Nanobody design against a Fusobacterium MORN repeat protein

The target was a MORN repeat protein from Fusobacterium, or possibly one domain of it. The site lay across its strands and adjoining loops, a surface rich in tyrosines and charged residues.

Target sequence: MQTFENGKQNRPFEVHYLDGKLQIKGNYKDDKKDGIWEYYREDGILEGKVTYKNDEANGKYEAYFENGKTLYSDGTYINGKKNGIEKEYYMSGKVQSVTTYKNDVPEETIMYYPSGKVYMKRNYNKTYEITYYYEICCF

Starting nanobody: QVQLVESGGGLVQPRGSLRLSCAASGFTFRRYRVSWYRQAPGKEREMVSTIDHVASITNYSDSVKGRFTISRDNAKNTVYLHMNSLKPEDTAVYYCNAVRGALNPWGQGTQVTVSS

Here is the predicted structure of the unmutated complex.
């Protein structure tokens, strides 16, 4: 039986590995995942974060390199599906790629050199076109 | 060098079960969104289920929701599709697809046939 506060139930939630290290941390609202949920590897290092609303991924997500601090990828979910810009990063923190999603379907990816210059574009909607870009004097 | 290999397809009775496997070589699944697609004769390839690289977030098409379960085993570099309560309408070639940025390898497919 559920007890509601203002018609809603909120509670923190944690799961730990057998050795006591945090595995999952988040919150429930009205028995549904809500807010930021954190996910950890077996070595206790942060793997990623996902924003939930009403049990669906909805909002920002982040994934981290093995050090648990350097962002590897981020993007947005809307109603459980990727939408908008997903970025991947070099270990330096510079953008490596940008992919535009619409309802889990990629539409375009732009790849960058570590310098920040575009080196490739792929358009998924037009016969899988791939276009390479070079600096006029630099290749 | 990058390769996806599906296995586990076959002939099964209605309301039966199968487990499909997608094993990766030449790369690590951990950073990829992995999806199962299927294509029935004369139809377009359609998404069945997906499991994301972050938090192993899963999605299912309406036609399989509640009957199919996708899972990931990063230690074995393998993604599974557990198919239960199979129907003749599930008959198709099932394909594994992995996506990371511009990388988008596909498997060769495995046939699933549900008799009646």
């Amino acid at each position: 039986m559920q007890t509601f506060e203002n018609g809603k139930q909120n509670r923190p939630f944690e799961v730990h590995y057998l050795d006591g290290k945090l595995q999952i941390k988040g919150n429930y609202k009205d028995d549904k995942k809500d807010g930021i949920w954190e996910y950890y590897r077996e070595d206790g290092i942060l793997e990623g974060k996902v924003t939930y609303k009403n049990d669906e991924a909805n909002g920002k997500y982040e994934a981290y390199f093995e050090n648990g601090k350097t962002l590897y990828s981020d993007g947005t979910y809307i109603n459980g599906k990727k939408n908008g810009i997903e970025k991947e990063y070099y270990m330096s923190g510079k953008v490596q790629s940008v992919t535009t999603y619409k309802n889990d379907v990629p539409e375009e990816t732009i790849m960058y050199y570590p310098s920040g210059k575009v080196y490739m574009k792929r358009n998924y909607n037009k016969t899988y076109e791939i276009t390479y870009y070079y600096e006029i004097c630099c290749f | 060098q990058v390769q996806l290999v599906e296995s586990g397809g076959g002939l099964v009775q209605p309301r039966g079960s199968l487990r499909l496997s997608c094993a990766a070589s030449g790369f690590t699944f951990r950073r990829y969104r992995v999806s199962w697609y299927r294509q029935a004769p004369g139809k377009e390839r359609e998404m069945v289920s997906t499991i994301d690289h972050v938090a192993s977030i899963t999605n299912y098409s309406d036609s399989v929701k509640g009957r199919f379960t996708i899972s990931r085993d990063n230690a074995k570099n393998t993604v599974y599709l557990h198919m239960n309560s199979l129907k003749p309408e599930d008959t198709a070639v099932y394909y594994c697809n992995a996506v990371r940025g511009a990388l988008n390898p596909w498997g060769q497919g495995t046939q699933v046939t549900v008799s009646s």

Numbering ran sequentially along each chain rather than following an antibody scheme. All structures were modelled, and every binding outcome was a prediction drawn from them, not a measurement.

The first candidate, R30L+R31I+V54L, was built on the starting nanobody. In CDR1, Arg30 had formed a salt bridge with target Glu47, and Arg31 had rested against target Phe65 and Tyr72; in CDR2, Val54 had contacted target Val50, Tyr61, Ala63 and Tyr77. The variant was predicted to bind worse and was dropped. It had no reliable placement, and no single replacement could be blamed.

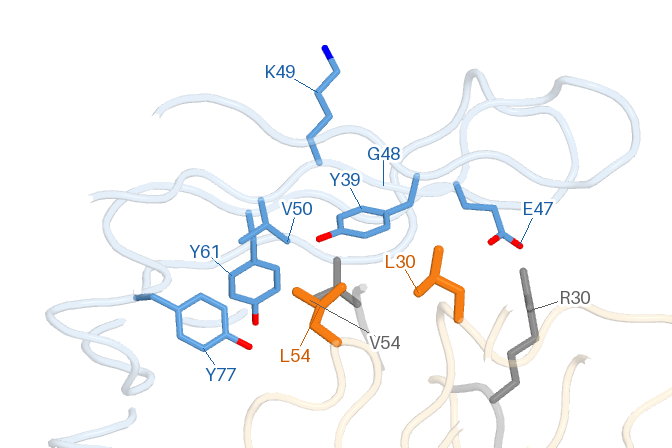
V54L and R30L near target Glu47, Val50 and Tyr61, with old side chains gray, new ones orange and target residues blue. These views use one predicted model apiece and draw its polar contacts as dashes; the description keeps to bonds found in a majority of the models.

D52G+N59D+N104V altered Asp52, which bonded to target Tyr77 and Lys82, Asn59, which hydrogen-bonded to the backbone of target Gly80, and Asn104, which grazed target Arg122. With these in place, the target was predicted to be engaged worse than by the current lead. The pose was uncertain; lost CDR2 polar contacts may have contributed.

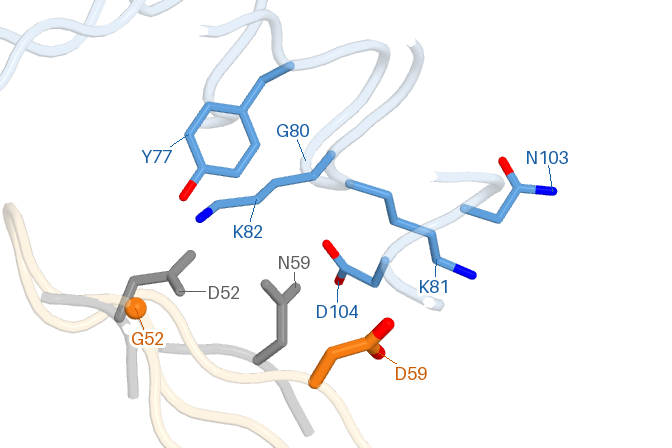
N59D and D52G near target Tyr77, Gly80 and Lys82.

A102P changed a CDR3 alanine that lay against target Thr109 and Met111 and made a backbone hydrogen bond to target Arg122. Introducing it lowered predicted affinity, and no dependable pose emerged. Proline lacks an amide hydrogen and restricts the backbone, either of which could have disturbed the loop.

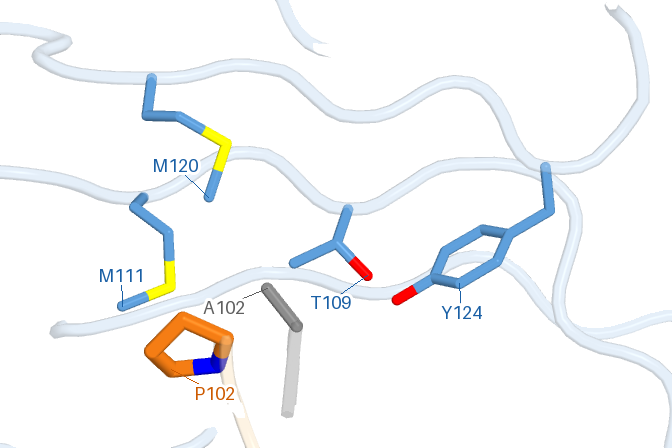
A102P laid onto the earlier pose, near target Thr109 and Met111.

R30N replaced only the arginine paired with target Glu47, near target Arg41. Predicted binding was lower, and the placement was unreliable. Neutral asparagine would relieve any repulsion from Arg41, but the lost salt bridge and reach apparently mattered more.

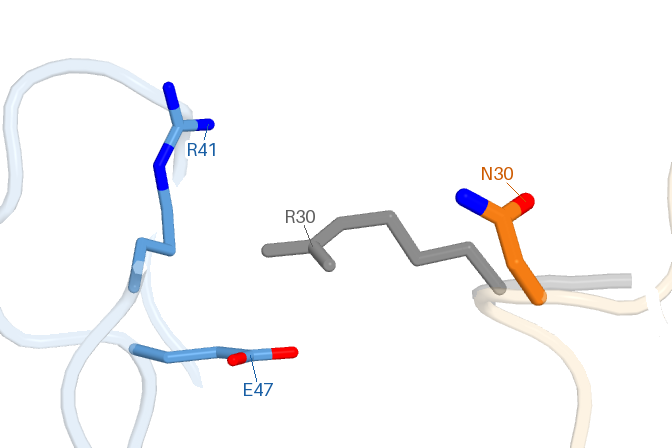
R30N near target Arg41 and Glu47.

H53Q+I57V+V99F changed His53, which contacted target Tyr61 and Tyr72, Ile57, which contacted target Val50 and Tyr77, and CDR3 Val99, which skimmed target Tyr101. The variant was predicted to bind far better and became the current lead. Gln53 hydrogen-bonded to target Lys82, although Asp52 lost its salt bridge there. Val57 kept the old contacts and added target Ala57, while Phe99 reached target Pro106 and Tyr124. The new polar bond and broader aromatic packing were both plausible, inseparable contributors.

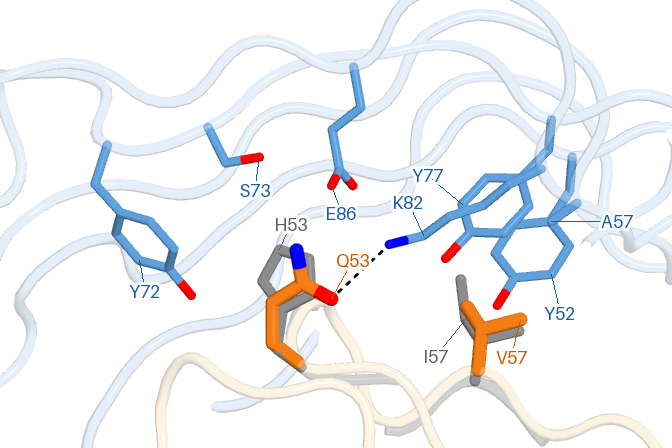
H53Q and I57V near target Ala57, Tyr77 and Lys82.

A55G removed a CDR2 methyl group resting on target Tyr39. With it in place, predicted engagement was far worse than for the current lead. Gly55 made no lasting contact, Val54 moved against target Tyr39 and Glu47, and binder Arg33, Asp52 and Gln53 lost hydrogen bonds. The loop seemed to have settled differently, at least in this background.

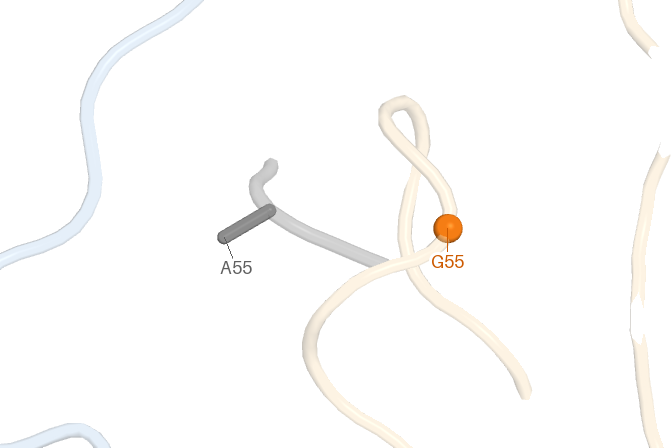
A55G, with the old binder laid onto the new pose and no target residue close enough to draw.

R33Q replaced a CDR1 arginine that lay against target Lys82 and held target Asp104 through a salt bridge and a hydrogen bond to its backbone. Introducing it sharply lowered predicted affinity and left the pose unresolved. Glutamine cannot form a salt bridge, suggesting that the charge pair outweighed any repulsion from Lys82.

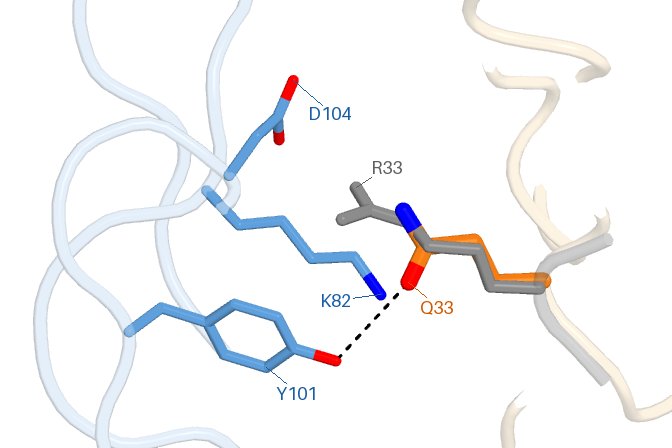
R33Q near target Lys82, Tyr101 and Asp104.

R30K+R33Q+V57A altered the arginines paired with target Glu47 and Asp104, and the valine against target Val50, Ala57 and Tyr77. Predicted binding was far lower, with no trustworthy pose. Since R33Q alone had a similar effect, little could be learned about the other replacements.

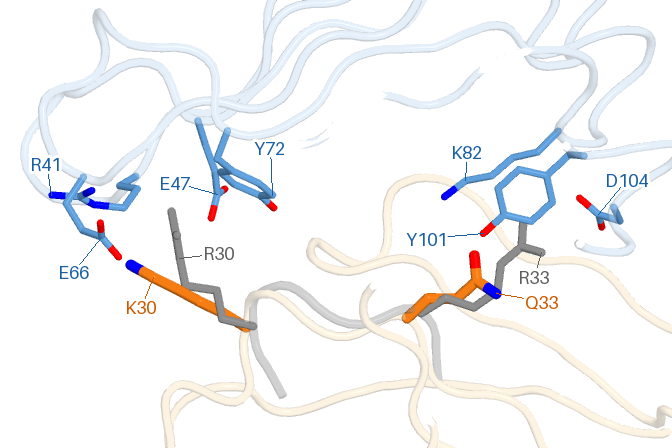
R30K and R33Q laid onto the earlier pose, near target Glu47 and Asp104.

N59E+F99A+G101E changed Asn59, bonded to target Gly80 and Asp104, Phe99, against target Pro106 and Tyr124, and Gly101, whose backbone bonded to that tyrosine. The variant was predicted to bind far worse and was discarded. It could not be placed reliably, perhaps because it both removed aromatic packing and brought acids toward acidic target residues.

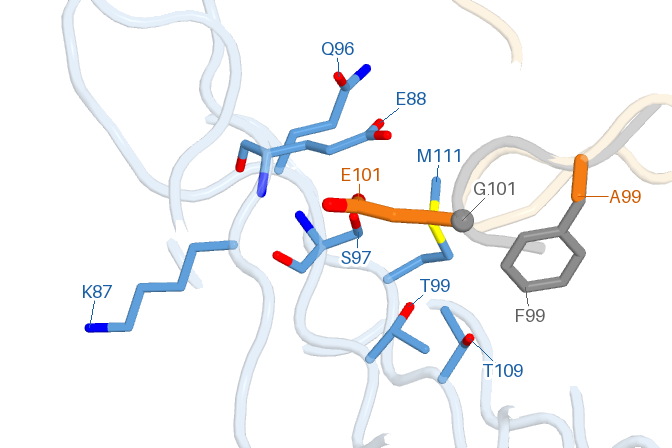
G101E and F99A laid onto the earlier pose, near target Glu88, Thr99 and Thr109.

G101D changed only that glycine, with its backbone bond to target Tyr124. With it in place, the target was predicted to be engaged worse than by the current lead. Asp101 hydrogen-bonded to target Ser97 but lost the backbone bond and approached target Glu88. Charge repulsion or reduced backbone freedom could have been responsible.

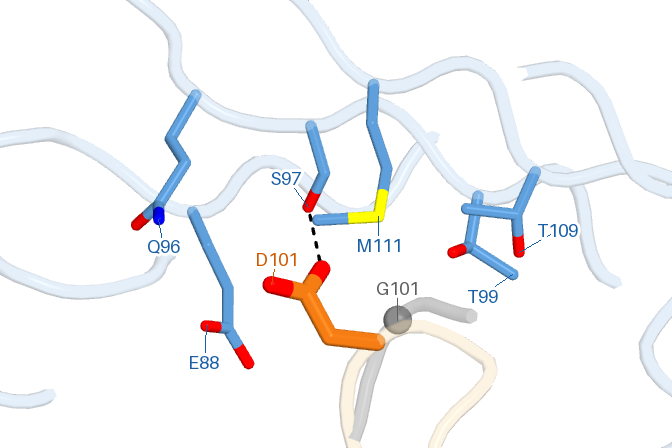
G101D near target Glu88 and Ser97.

A55G+A102G+L103S shortened Ala55, on target Tyr39, Ala102, which contacted target Met111, Met120 and Arg122, and Leu103, which had no stable partner. Introducing them raised predicted affinity, and this candidate became the current lead. Gly55 again lacked a partner, while Gly102 and Ser103 only brushed the target. Val54 met target Tyr39 and Glu47, and the Arg30 backbone bonded to target Tyr72. Because A55G alone had been harmful, the CDR3 replacements apparently compensated, possibly by letting the binder reseat.

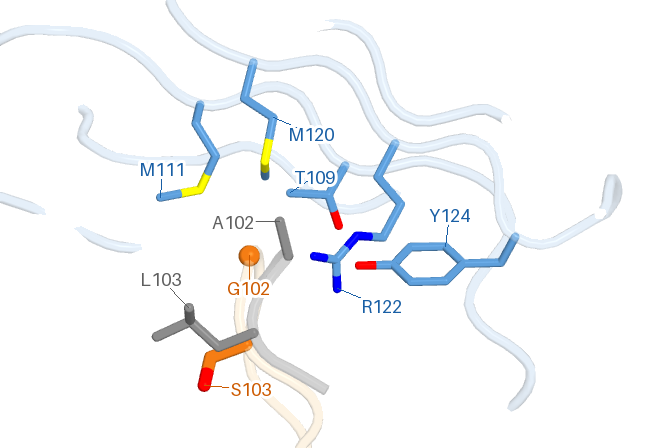
A102G and L103S near target Met111, Met120 and Arg122.

V57H+G102Y+N104Y enlarged Val57, against target Val50, Ala57 and Tyr77, and two CDR3 residues that only grazed the surface around target Arg122. Predicted binding was far lower, and the nanobody adopted a different pose. His57 had no lasting contact, Tyr102 occupied the former CDR2 patch around target Val50 and Tyr77, and Tyr104 met target Tyr72. The added bulk may not have suited the original arrangement.

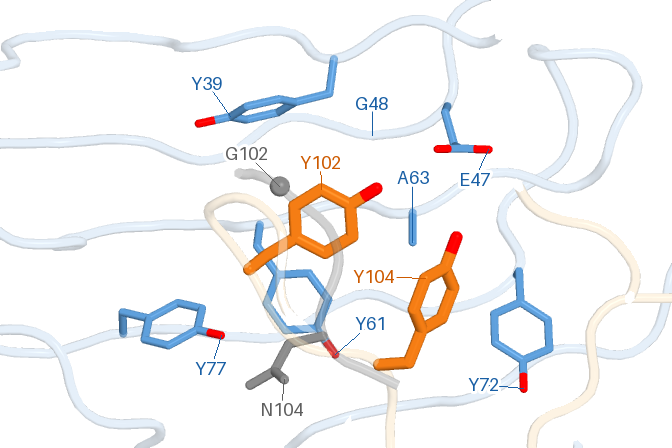
G102Y and N104Y near target Tyr39, Tyr72 and Tyr77, with the old binder laid onto the new pose.

F29L replaced a CDR1 residue with no persistent target contact. The variant was predicted to bind better and was kept as the current lead. Leu29 also stayed clear of the target, but neighbouring Arg30 exchanged target Glu47 for Glu66 and bonded to the backbone of target Tyr64. The effect was presumably indirect, through the shape of CDR1.

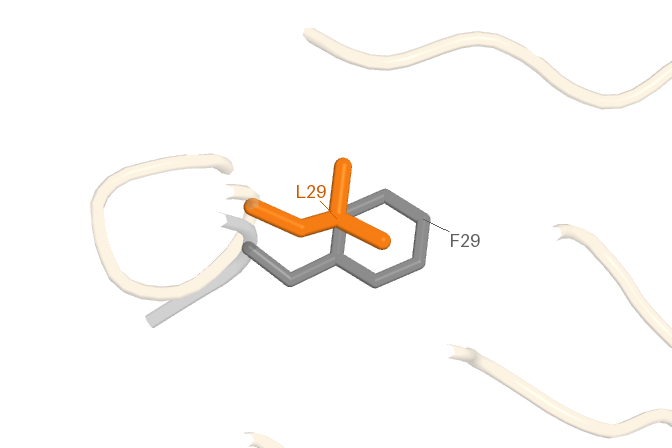
F29L, with no target residue close enough to draw.

R30Y+R31K+G102D changed Arg30, bonded to target Tyr64, Glu66 and Tyr72, Arg31, against target Phe65 and Tyr72, and Gly102, loosely near target Met111. With these in place, predicted engagement was worse than for the current lead. Tyr30 lay against Glu66 and Tyr72 without a salt bridge, Lys31 preserved the aromatic contacts, and Asp102 met Met111. Binder Arg100 lost its hydrogen bond to target Gln96. The missing charge at position 30 was one possible cause.

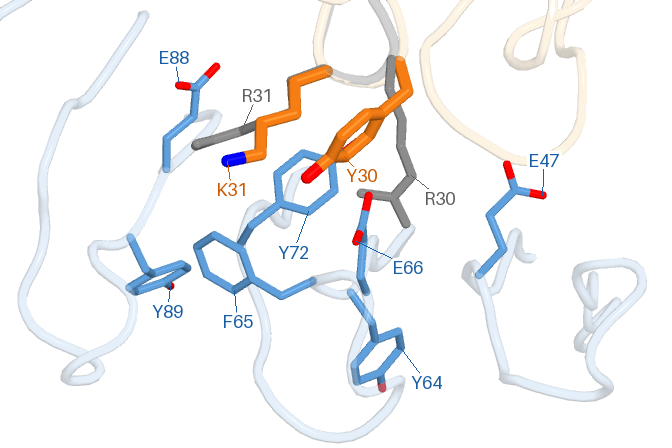
R30Y and R31K near target Phe65, Glu66 and Tyr72.

R30S+D52A+Q53H replaced the binder's partners for target Glu66, Tyr77 and Lys82, respectively. Introducing them greatly lowered predicted affinity. Ser30 lost contact and Ala52 scarcely reached Tyr77. His53 contacted target Tyr61 and Tyr72 and bonded to target Ser73, evidently too little to offset the lost polar interactions.

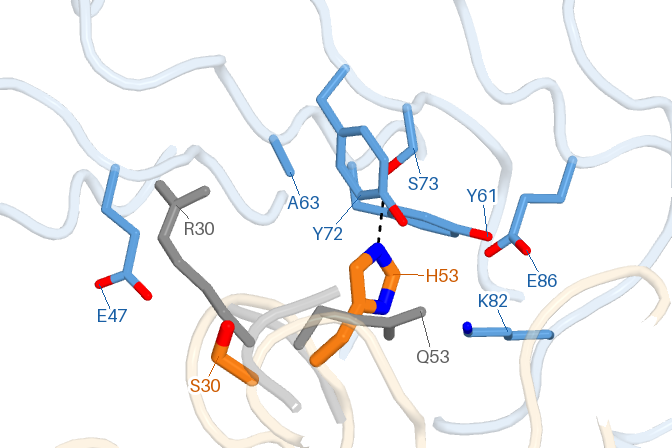
Q53H and R30S near target Tyr61, Tyr72 and Ser73.

G102L added a side chain where glycine skimmed target Thr109, Met111, Met120 and Tyr124. Predicted binding was about steady, and the current lead was retained. Leu102 rested against target Gln96 and Met111, while Arg30 returned to target Glu47 and lost its bonds to target Tyr64, Glu66 and Tyr72. Gains and losses may have cancelled.

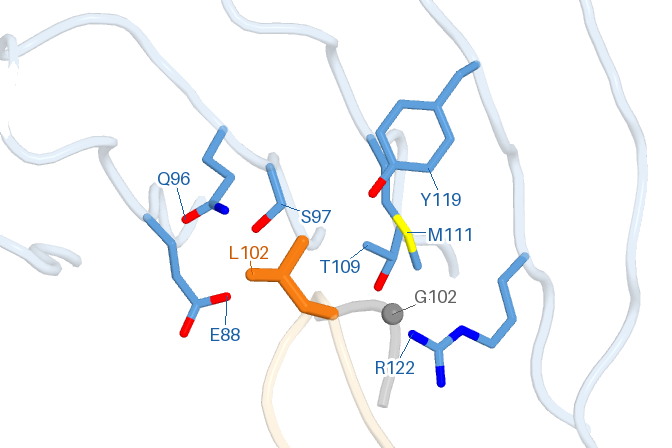
G102L near target Gln96 and Met111.

R30S+Q53H+G55A again changed the partners of target Glu66 and Lys82, along with Gly55, loosely near target Tyr39. The variant was predicted to bind worse and was dropped. Ser30 had no stable partner, His53 bonded to target Ser73, Ala55 regained Tyr39, and Asp52 paired with Lys82. The decline was smaller than with R30S+D52A+Q53H, suggesting value in Asp52, although position 55 also differed.

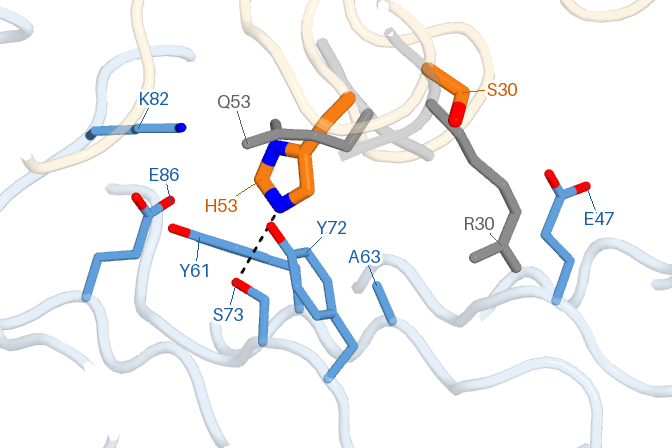
Q53H and R30S near target Glu47, Ser73 and Lys82.

R33I+F99Y+G101R changed Arg33, paired with target Asp104, Phe99, against target Thr99, Tyr101, Pro106 and Tyr124, and Gly101, close to target Glu88. With these in place, predicted engagement was far worse than for the current lead, and no credible pose emerged. Losing Arg33 could have sufficed, so the CDR3 replacements could not be judged separately.

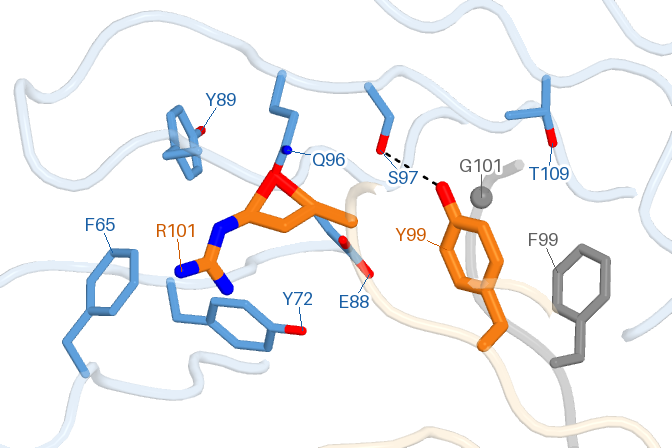
F99Y and G101R near target Glu88, Tyr89 and Gln96.

The best design carried F29L+H53Q+A55G+I57V+V99F+A102G+L103S. It was predicted to bind far better than the start, with a confidently modelled interface.

Final nanobody: QVQLVESGGGLVQPRGSLRLSCAASGFTLRRYRVSWYRQAPGKEREMVSTIDQVGSVTNYSDSVKGRFTISRDNAKNTVYLHMNSLKPEDTAVYYCNAFRGGSNPWGQGTQVTVSS

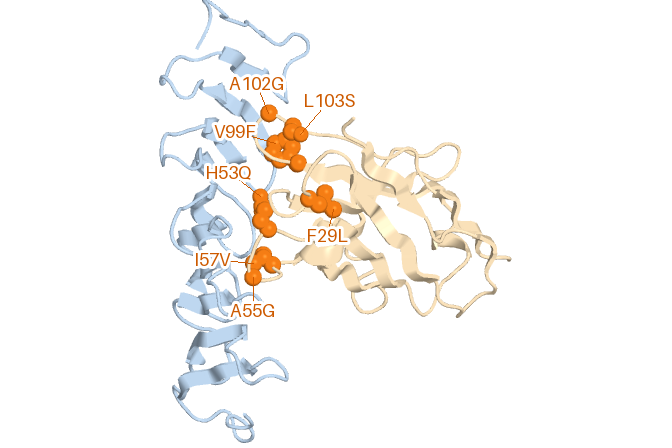
The final complex, with the target pale blue, the binder pale orange and side chains differing from the start as orange spheres.

The predictions favored long, positive binder side chains facing the target's acids: Arg33 at Asp104, Arg30 at Glu66 or Glu47, and Arg100, which was never varied, at Glu88. Binder Arg31 covered target Phe65 and Tyr72. In CDR2, the favored design placed polar Asp52, Gln53 and Asn59 at target Tyr77, Lys82 and Gly80, with compact hydrophobic Val54 and Val57 near target Tyr39 and Val50. In CDR3, aromatic Phe99 covered target Pro106 and Tyr124, though its contribution was never isolated. Leucine was preferred to phenylalanine at binder position 29, and Gly55 was favored only alongside Gly102 and Ser103. The predictions argued against neutral residues at binder positions 30 and 33, an acid at 101 and proline at 102, although leucine was tolerated there.